Side-chain swaps in a minibinder against a PhiE125 gp8 family phage protein

Target, the PhiE125 gp8 family phage protein: MRLTRTVAPAAAPLSVAQAKEQAEFEGDHRDSMIADQIAAAVDLLDGPTGWLGRAIVTQTWMLELPSWPSCLVLPVEPVQSVSVSYLDISGAEVQVSAESHYLLQNPGMAAELHWSSGWVPPAVSKTAPLPVRISMVAGYGDAAACPPAIRQAIRMLVAHWMAVREGVNVGNIVSEVPLAVGALLARYRRMV

Starting binder: MTKEEFEKIYEDYKKYLKERGISKNDYEKVKLALREFLESLEMDPGTVLILMKRIKNRMKEEQ

Predicted structure:
């Protein structure tokens, strides 16, 4: 099977302006550097392959499968919506009716994709290795919907990396930031 | 963490990728493997995040 991101988040969950307010930076001369550190923090945390194992800002992932599953624990969370398609025997992509499936989910947990009663799996391409496609829209919402603990953890990582870049390296206060970040994020980490 | 400790971890991570046949061009697989590798070392979450960034930067420099 193959899992790929098909629509990236529209924005980071923390703006440069918000990061500057916390650190009390004046002027714009560090803006590109702060933006880079925000992007680095998001890259480390975000998505099914990130440290959280959860999508932060709304994004879309595609799961490609060799055959129809009987049911499926979705690899991306929190799931907002799912669409299903497949490559038919002629190689054409066909959309599955939204009424053919449903989600079972609890807040903050992995969703399950189930087929409606009476659904019959259609024939799929015999030549495509991964003809079944499941598109998942996932995340907490837009940047404003990001959980405060996640936003604060990003803020702390950015502050830490800005301090390290300026030669404030190793030991004391810098070493304690990692523990606080872990505590903030513990509730949001996907346990697989 | 000493420079020697970091270099050992980095070399072990490169072995981890090679043993699993993970191409450095497959960004999402590399990212997941890095998380899994560092967590196998039983480090605290904050240390894992710092090392994830250091190792990713080091790999970019070597490309």
């Amino acid at each position: 099977m193959r899992l790929t991101r098909t629509v990236a988040p529209a924005a980071a969950p923390l703006s440069v302006a918000q990061a500057k307010e916390q650190a009390e930076f004046e002027g714009d001369h560090r803006d590109s550097m702060i933006a880079d550190q925000i992007a680095a923090a998001v890259d480390l945390l975000d998505g099914p392959t990130g440290w959280l194992g959860r999508a932060i800002v709304t994004q879309t992932w595609m799961l490609e499968l060799p055959s129809w599953p009987s049911c499926l624990v979705l690899p991306v969370e929190p799931v907002q919506s799912v669409s299903v398609s497949y490559l038919d025997i002629s190689g054409a992509e066909v959309q599955v009716s939204a009424e053919s499936h449903y989600l079972l989910q609890n807040p903050g947990m992995a969703a399950e994709l189930h087929w409606s009663s009476g659904w019959v799996p259609p024939a799929v391409s015999k030549t495509a290795p991964l003809p079944v496609r499941i598109s998942m829209v996932a995340g907490y919402g837009d940047a404003a919907a990001c959980p405060p603990a996640i936003r604060q953890a990003i803020r702390m990582l950015v502050a830490h990396w800005m301090a390290v870049r300026e030669g404030v390296n190793v030991g004391n206060i810098v070493s304690e930031v990692p523990l606080a970040v872990g505590a903030l994020l513990a509730r949001y980490r996907r346990m697989v | 963490m000493t420079k020697e400790e970091f270099e050992k971890i980095y070399e072990d991570y490169k072995k981890y990728l090679k043993e699993r046949g993970i191409s450095k061009n497959d960004y999402e697989k590399v990212k997941l493997a890095l998380r899994e590798f560092l967590e196998s070392l039983e480090m605290d979450p904050g240390t894992v995040l710092i090392l994830m960034k250091r190792i990713k930067n080091r790999m970019k420099e070597e490309q």

All structures and outcomes described here came from calculation, and none was checked by experiment.

1. The first variant was R35D+T47W. Binder Arg35, in helix 2, hydrogen-bonded to the backbone of target Gly50 and lay against Trp51, while binder Thr47, in helix 3, grazed target Pro178. Predicted affinity fell, and the variant could not be placed reliably. Aspartate might have suited nearby target Arg189, but it probably could not replace arginine's reach and hydrogen bond. The bulky tryptophan may also have contributed.

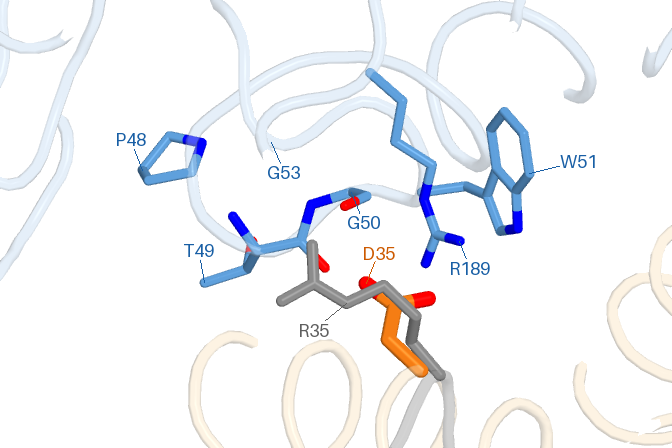
R35D overlaid on the parent's pose near target Gly50, Trp51 and Arg189, with the old side chain gray, the new one orange and target residues blue. Throughout, dashed lines are the polar contacts of just the one model drawn; the text counts only contacts that most of the models share.

2. I50Y+K56R changed helix 3, where Ile50 rested on target Pro178 and Lys56 formed a salt bridge with target Asp43 and touched Leu44. The calculation favored this variant, which became the parent. Arg56 kept the salt bridge, but Tyr50 found no steady partner, and binder Leu49 and Met52 lost their packing on target Leu45 and Leu44, respectively. These contacts did not explain the gain.

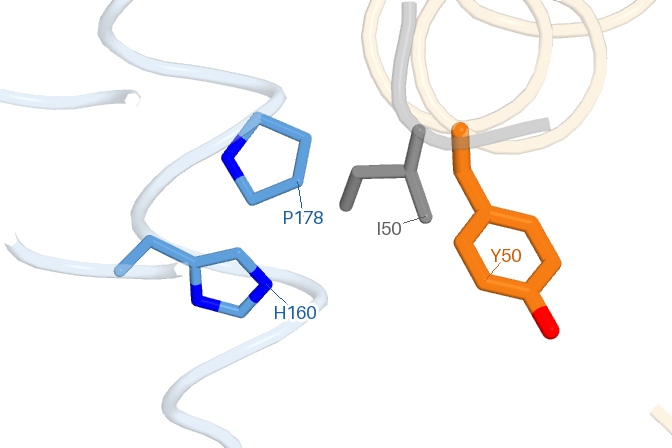
I50Y beside target His160 and Pro178.

3. E28Y+R35K altered helix 2. Glu28 hydrogen-bonded to target Thr49 and leaned on Trp61, while Arg35 engaged target Gly50 and Trp51. The variant was less likely to bind, by the model, and its pose was uncertain. Lysine preserved the charge but lacked arginine's flat guanidinium group, which may matter beside a tryptophan. Tyrosine could equally have disturbed the bond to target Thr49.

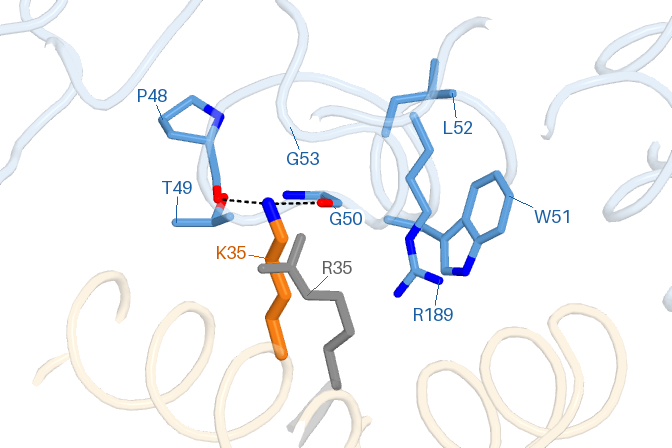
R35K near target Gly50, Trp51 and Arg189.

4. K31E+R35E reversed two charges on helix 2. Lys31 formed a salt bridge with target Asp43, bonded to the backbone of Asp43 and Asp46, and touched Thr49; Arg35 bonded to the backbone of target Gly50. Predicted affinity fell sharply, and no dependable pose emerged. The swaps plausibly replaced hydrogen-bond donors with acids facing backbone oxygens and a target carboxylate.

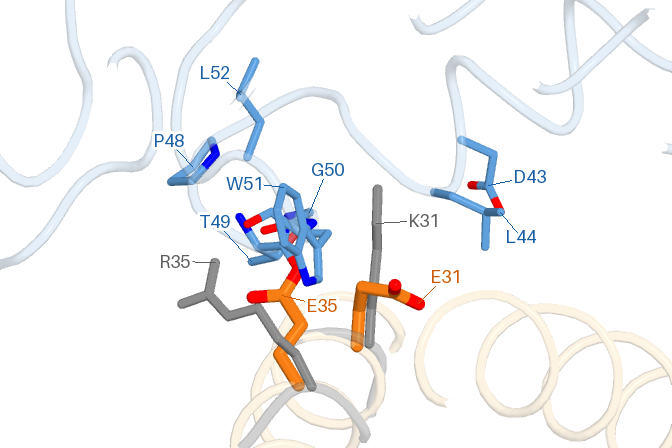
K31E+R35E overlaid on the parent's pose near target Asp43, Thr49, Gly50 and Trp51.

5. E28L+R56H replaced the glutamate that bonded to target Thr49 and the arginine that paired with target Asp43. The calculation strongly disfavored the variant and left its placement unresolved. Leucine's side chain cannot hydrogen-bond, and histidine is shorter than arginine and mostly neutral, but the cost could not be assigned to either swap.

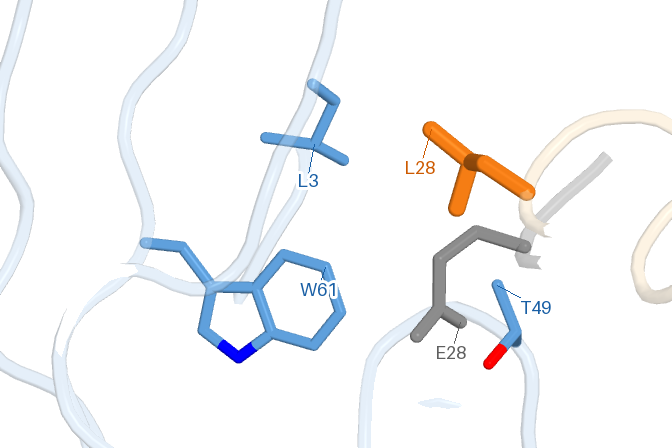
E28L near target Leu3, Thr49 and Trp61.

6. In E28Q+D44W, the residues replaced were Glu28, the partner of target Thr49, and Asp44, which brushed target Leu179 from the loop before helix 3. By the model, this variant was much less likely to bind, and it had no trustworthy pose. Glutamine can still hydrogen-bond, so the lost charge may have mattered. Alternatively, tryptophan may have removed a stabilizing acid from the start of the helix.

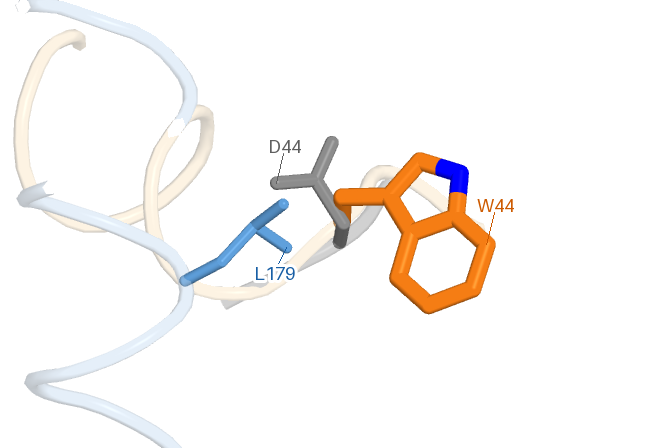
D44W overlaid on the parent's pose beside target Leu179.

7. Y27N+E28K changed neighbors on helix 2, which hydrogen-bonded to target Asp43 and Thr49, respectively. Predicted affinity dropped steeply, with no reliable arrangement of the complex. Asparagine was probably too short to reproduce tyrosine's bond, while lysine put a donor where an acceptor had been.

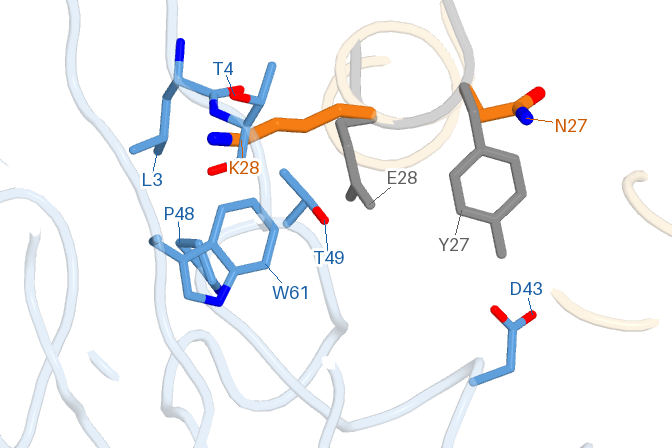
Y27N+E28K overlaid on the parent's pose near target Asp43, Thr49 and Trp61.

8. G46W+L49I lay early in helix 3, where Gly46 had no steady target contact and Leu49 sat against target Trp51. The variant was disfavored by the calculation, and its pose was doubtful. Tryptophan may have crowded the interface, or isoleucine, branched close to the backbone, may have fitted the hydrophobic surface less well than leucine.

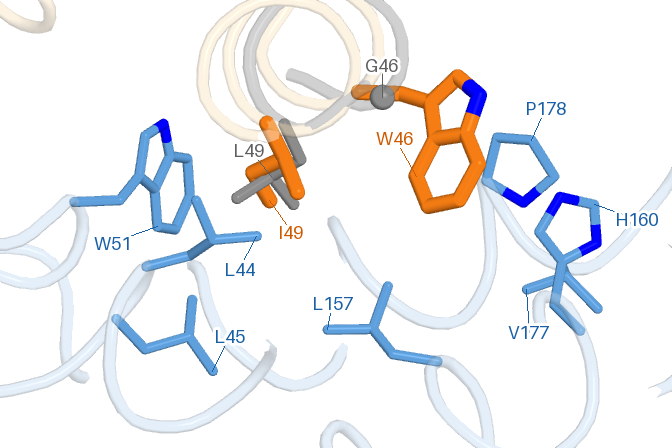
G46W+L49I near target Leu44, Leu45, Trp51 and Pro178.

9. K31R+P45A replaced the lysine that engaged target Asp43, Asp46 and Thr49, and the helix 3 proline that rested on target Trp51. Predicted affinity was essentially unchanged, and the parent was retained. Arg31 kept the salt bridge and backbone bond to target Asp43, lost the bond to Asp46 and gained one to Thr49. Ala45 still touched target Trp51. Both swaps apparently preserved the chemistry that mattered.

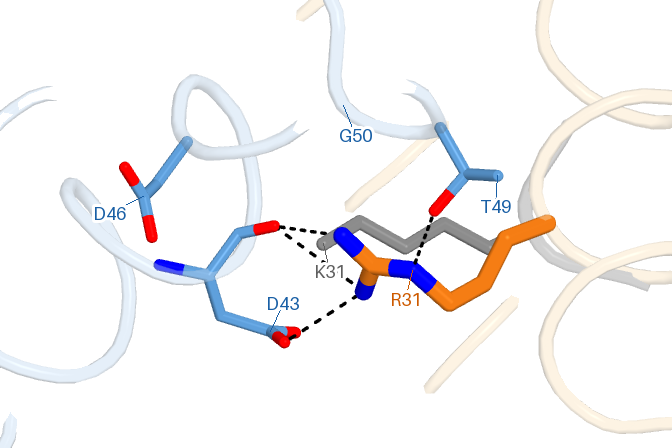
K31R near target Asp43, Asp46, Thr49 and Gly50.

10. E28K+K53T combined a charge reversal opposite target Thr49 with a swap at helix 3 Lys53, which lay along target Leu44 and Trp161. The model rated binding far less likely and could not settle on a pose. Threonine probably lacked the reach to cover that surface, although E28K had already appeared in a strongly disfavored variant and might have accounted for the loss.

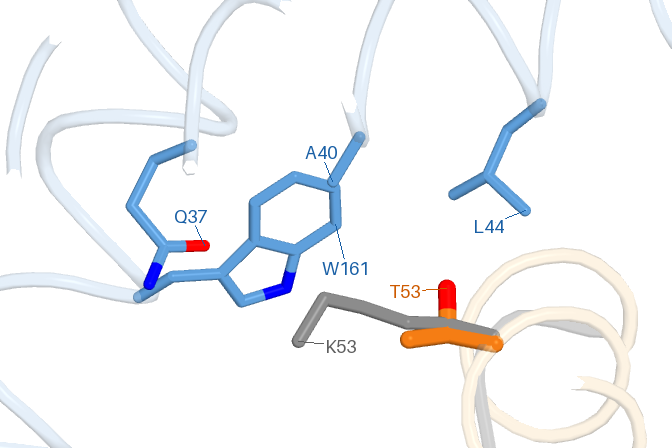
K53T overlaid on the parent's pose near target Gln37, Leu44 and Trp161.

11. M52K+R56D changed helix 3 at Met52, which touched target Trp51, and Arg56, which paired with target Asp43. Predicted affinity fell a long way, and the binder's position became uncertain. A likely reading was that lysine brought a charge onto a hydrophobic patch while aspartate repelled target Asp43.

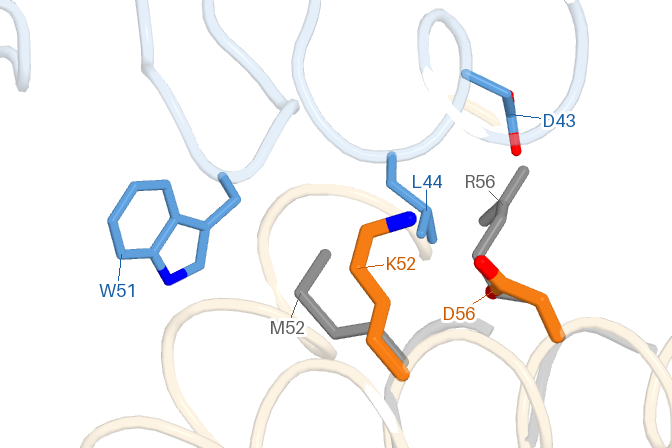
M52K+R56D overlaid on the parent's pose near target Asp43, Leu44 and Trp51.

12. D44E+K53R preserved both charges. Binder Asp44 only skimmed target Leu179, while Lys53 lay on target Leu44 and Trp161. The calculation strongly favored the variant, and it became the parent. Glu44 made no steady contact, but Arg53 stayed against target Trp161, hydrogen-bonded to Gln37 and formed a salt bridge with Glu166. Elsewhere, binder Arg35 gained a backbone partner in target Pro48 and no longer sat close to the like-charged Arg189. Binder Pro45 traded packing on target Trp51 for a backbone hydrogen bond to it, and binder Leu49 reached target Leu44. Arginine's ability to cover a ring while bonding to polar neighbors offered a plausible explanation, though the swaps were not tested separately.

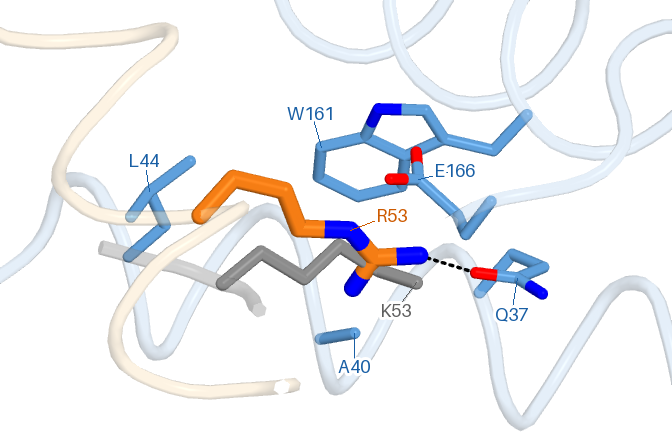
K53R near target Gln37, Trp161 and Glu166.

13. R35K+E39L returned to helix 2. Arg35 now bonded to the backbone of target Pro48 and Gly50 and lay on Trp51, while Glu39 formed a salt bridge with target Arg189. The variant was far less likely to bind, by the model, and yielded no credible pose. Leucine could not maintain the salt bridge, and lysine probably could not reproduce arginine's spread of hydrogen bonds.

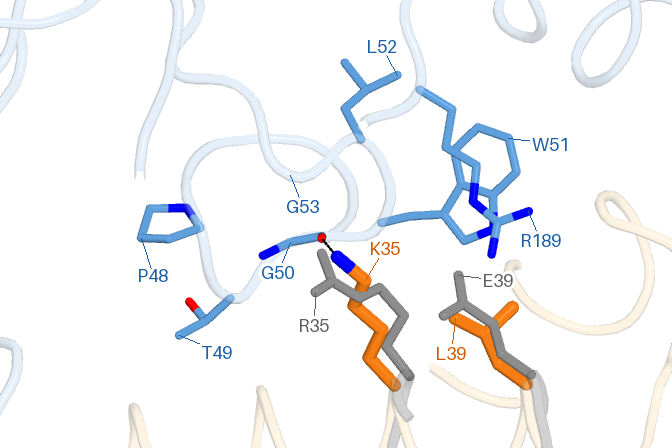
R35K+E39L near target Pro48, Gly50, Trp51 and Arg189.

14. T2A+R54T changed Thr2, near the binder's N terminus, and Arg54, in helix 3; neither had a steady target contact. Predicted affinity fell sharply, and the complex could not be modelled with confidence. The parent's contacts gave no explanation, although either swap might have destabilized a binder helix.

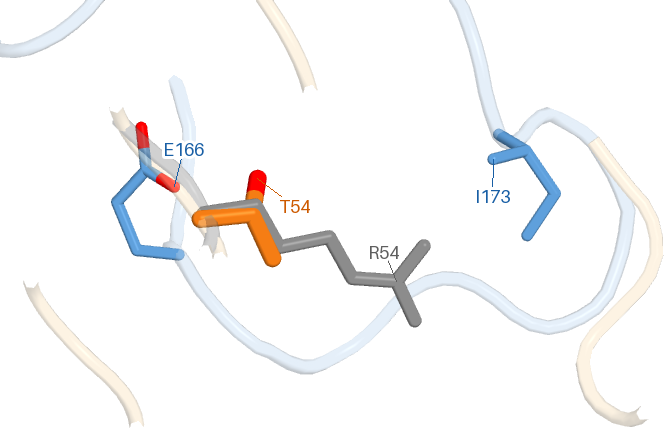
R54T overlaid on the parent's pose near target Glu166 and Ile173.

15. T47I+R56L introduced hydrophobic side chains into helix 3. Thr47 lightly touched target Val174 and Leu179, and Arg56 held its salt bridge with target Asp43. Predicted affinity rose, and the variant became the parent. Ile47 grazed target Leu179 and Leu56 grazed target Leu44, while binder Leu49 lost contact with target Pro178. The salt bridge at position 56 was therefore dispensable in this setting. Nonpolar side chains may have suited these hydrophobic edges, but such light contacts explained the gain only weakly.

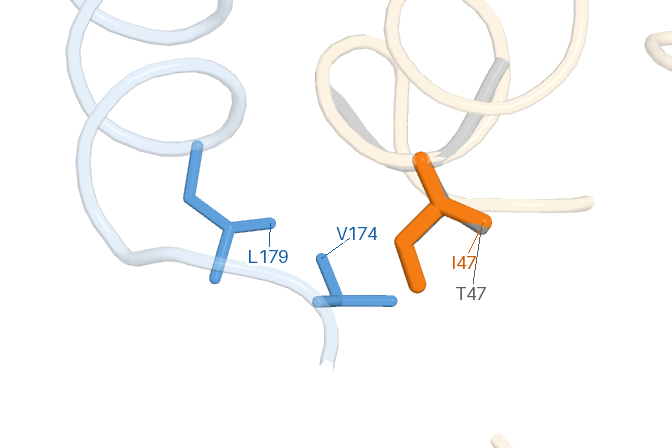
T47I beside target Val174 and Leu179.

16. K31H+L49F replaced Lys31, which engaged target Asp43 and Thr49, and Leu49, now nestled among target Leu44, Trp51 and Val181. The variant was heavily disfavored by the calculation and lacked a convincing pose. Histidine probably weakened the pairing with target Asp43, and phenylalanine may have been too large for the space leucine filled.

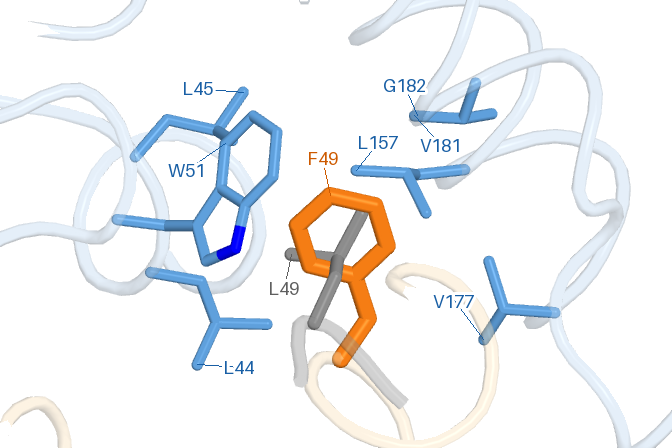
L49F near target Leu44, Trp51 and Val181.

17. G46V+R53F changed helix 3 at Gly46, which skimmed target Pro178, Leu179 and Gly182, and Arg53, which bonded to target Gln37 and lay on Trp161. Predicted affinity fell greatly, and the parent was kept. Val46 pressed against target Pro178 and Leu179, and Phe53 against target Leu44 and Trp161. However, the bond to target Gln37 disappeared, as did a backbone bond between binder Met1 and target Asn172. The added packing apparently could not offset the lost hydrogen bonds, or valine may have wedged the helix away.

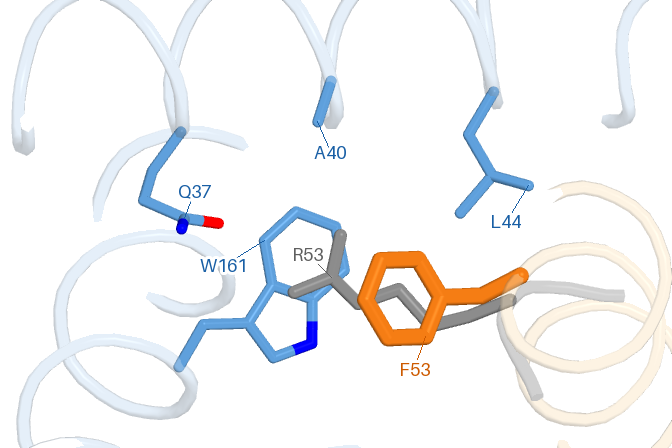
R53F near target Gln37, Leu44 and Trp161.

The best design was variant 15, which carried D44E+T47I+I50Y+K53R+K56L relative to the start. The calculation favored it strongly over the starting binder and gave it a confident interface.

Final binder: MTKEEFEKIYEDYKKYLKERGISKNDYEKVKLALREFLESLEMEPGIVLYLMRRILNRMKEEQ

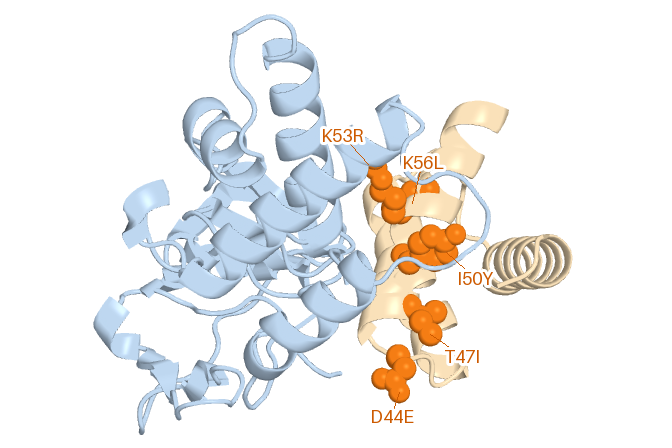
The whole final complex, with the target pale blue, the binder pale orange and the side chains that differ from the start as orange spheres.

The predictions favored a hydrophobic center with polar contacts around it. On binder helix 3, Val48, Leu49 and Met52 covered target Trp51, the latter two also reaching Leu44, and the backbone of binder Pro45 bonded to the same tryptophan. Binder Tyr50 ultimately rested on target Val174 and Pro178, and binder Met1 and Arg54 bonded to target Asn172. Position 53 was best served by arginine, which could both cover target Trp161 and bond to Gln37.

On binder helix 2, the predictions favored Tyr27 and a long cation at position 31 facing target Asp43, glutamate at 28 for target Thr49, arginine at 35 for target Gly50 and Trp51, and glutamate at 39 for target Arg189. Elsewhere on the binder, position 44 accepted either acid, 45 accepted alanine, 47 isoleucine, and 56 lysine, arginine or leucine.

The changes to avoid, by the model, were acids facing target Asp43, a charge at binder position 52, added bulk at Gly46, and replacement of Glu28, Arg35 or Leu49. Because every variant carried two swaps, these preferences remained inferences about individual positions.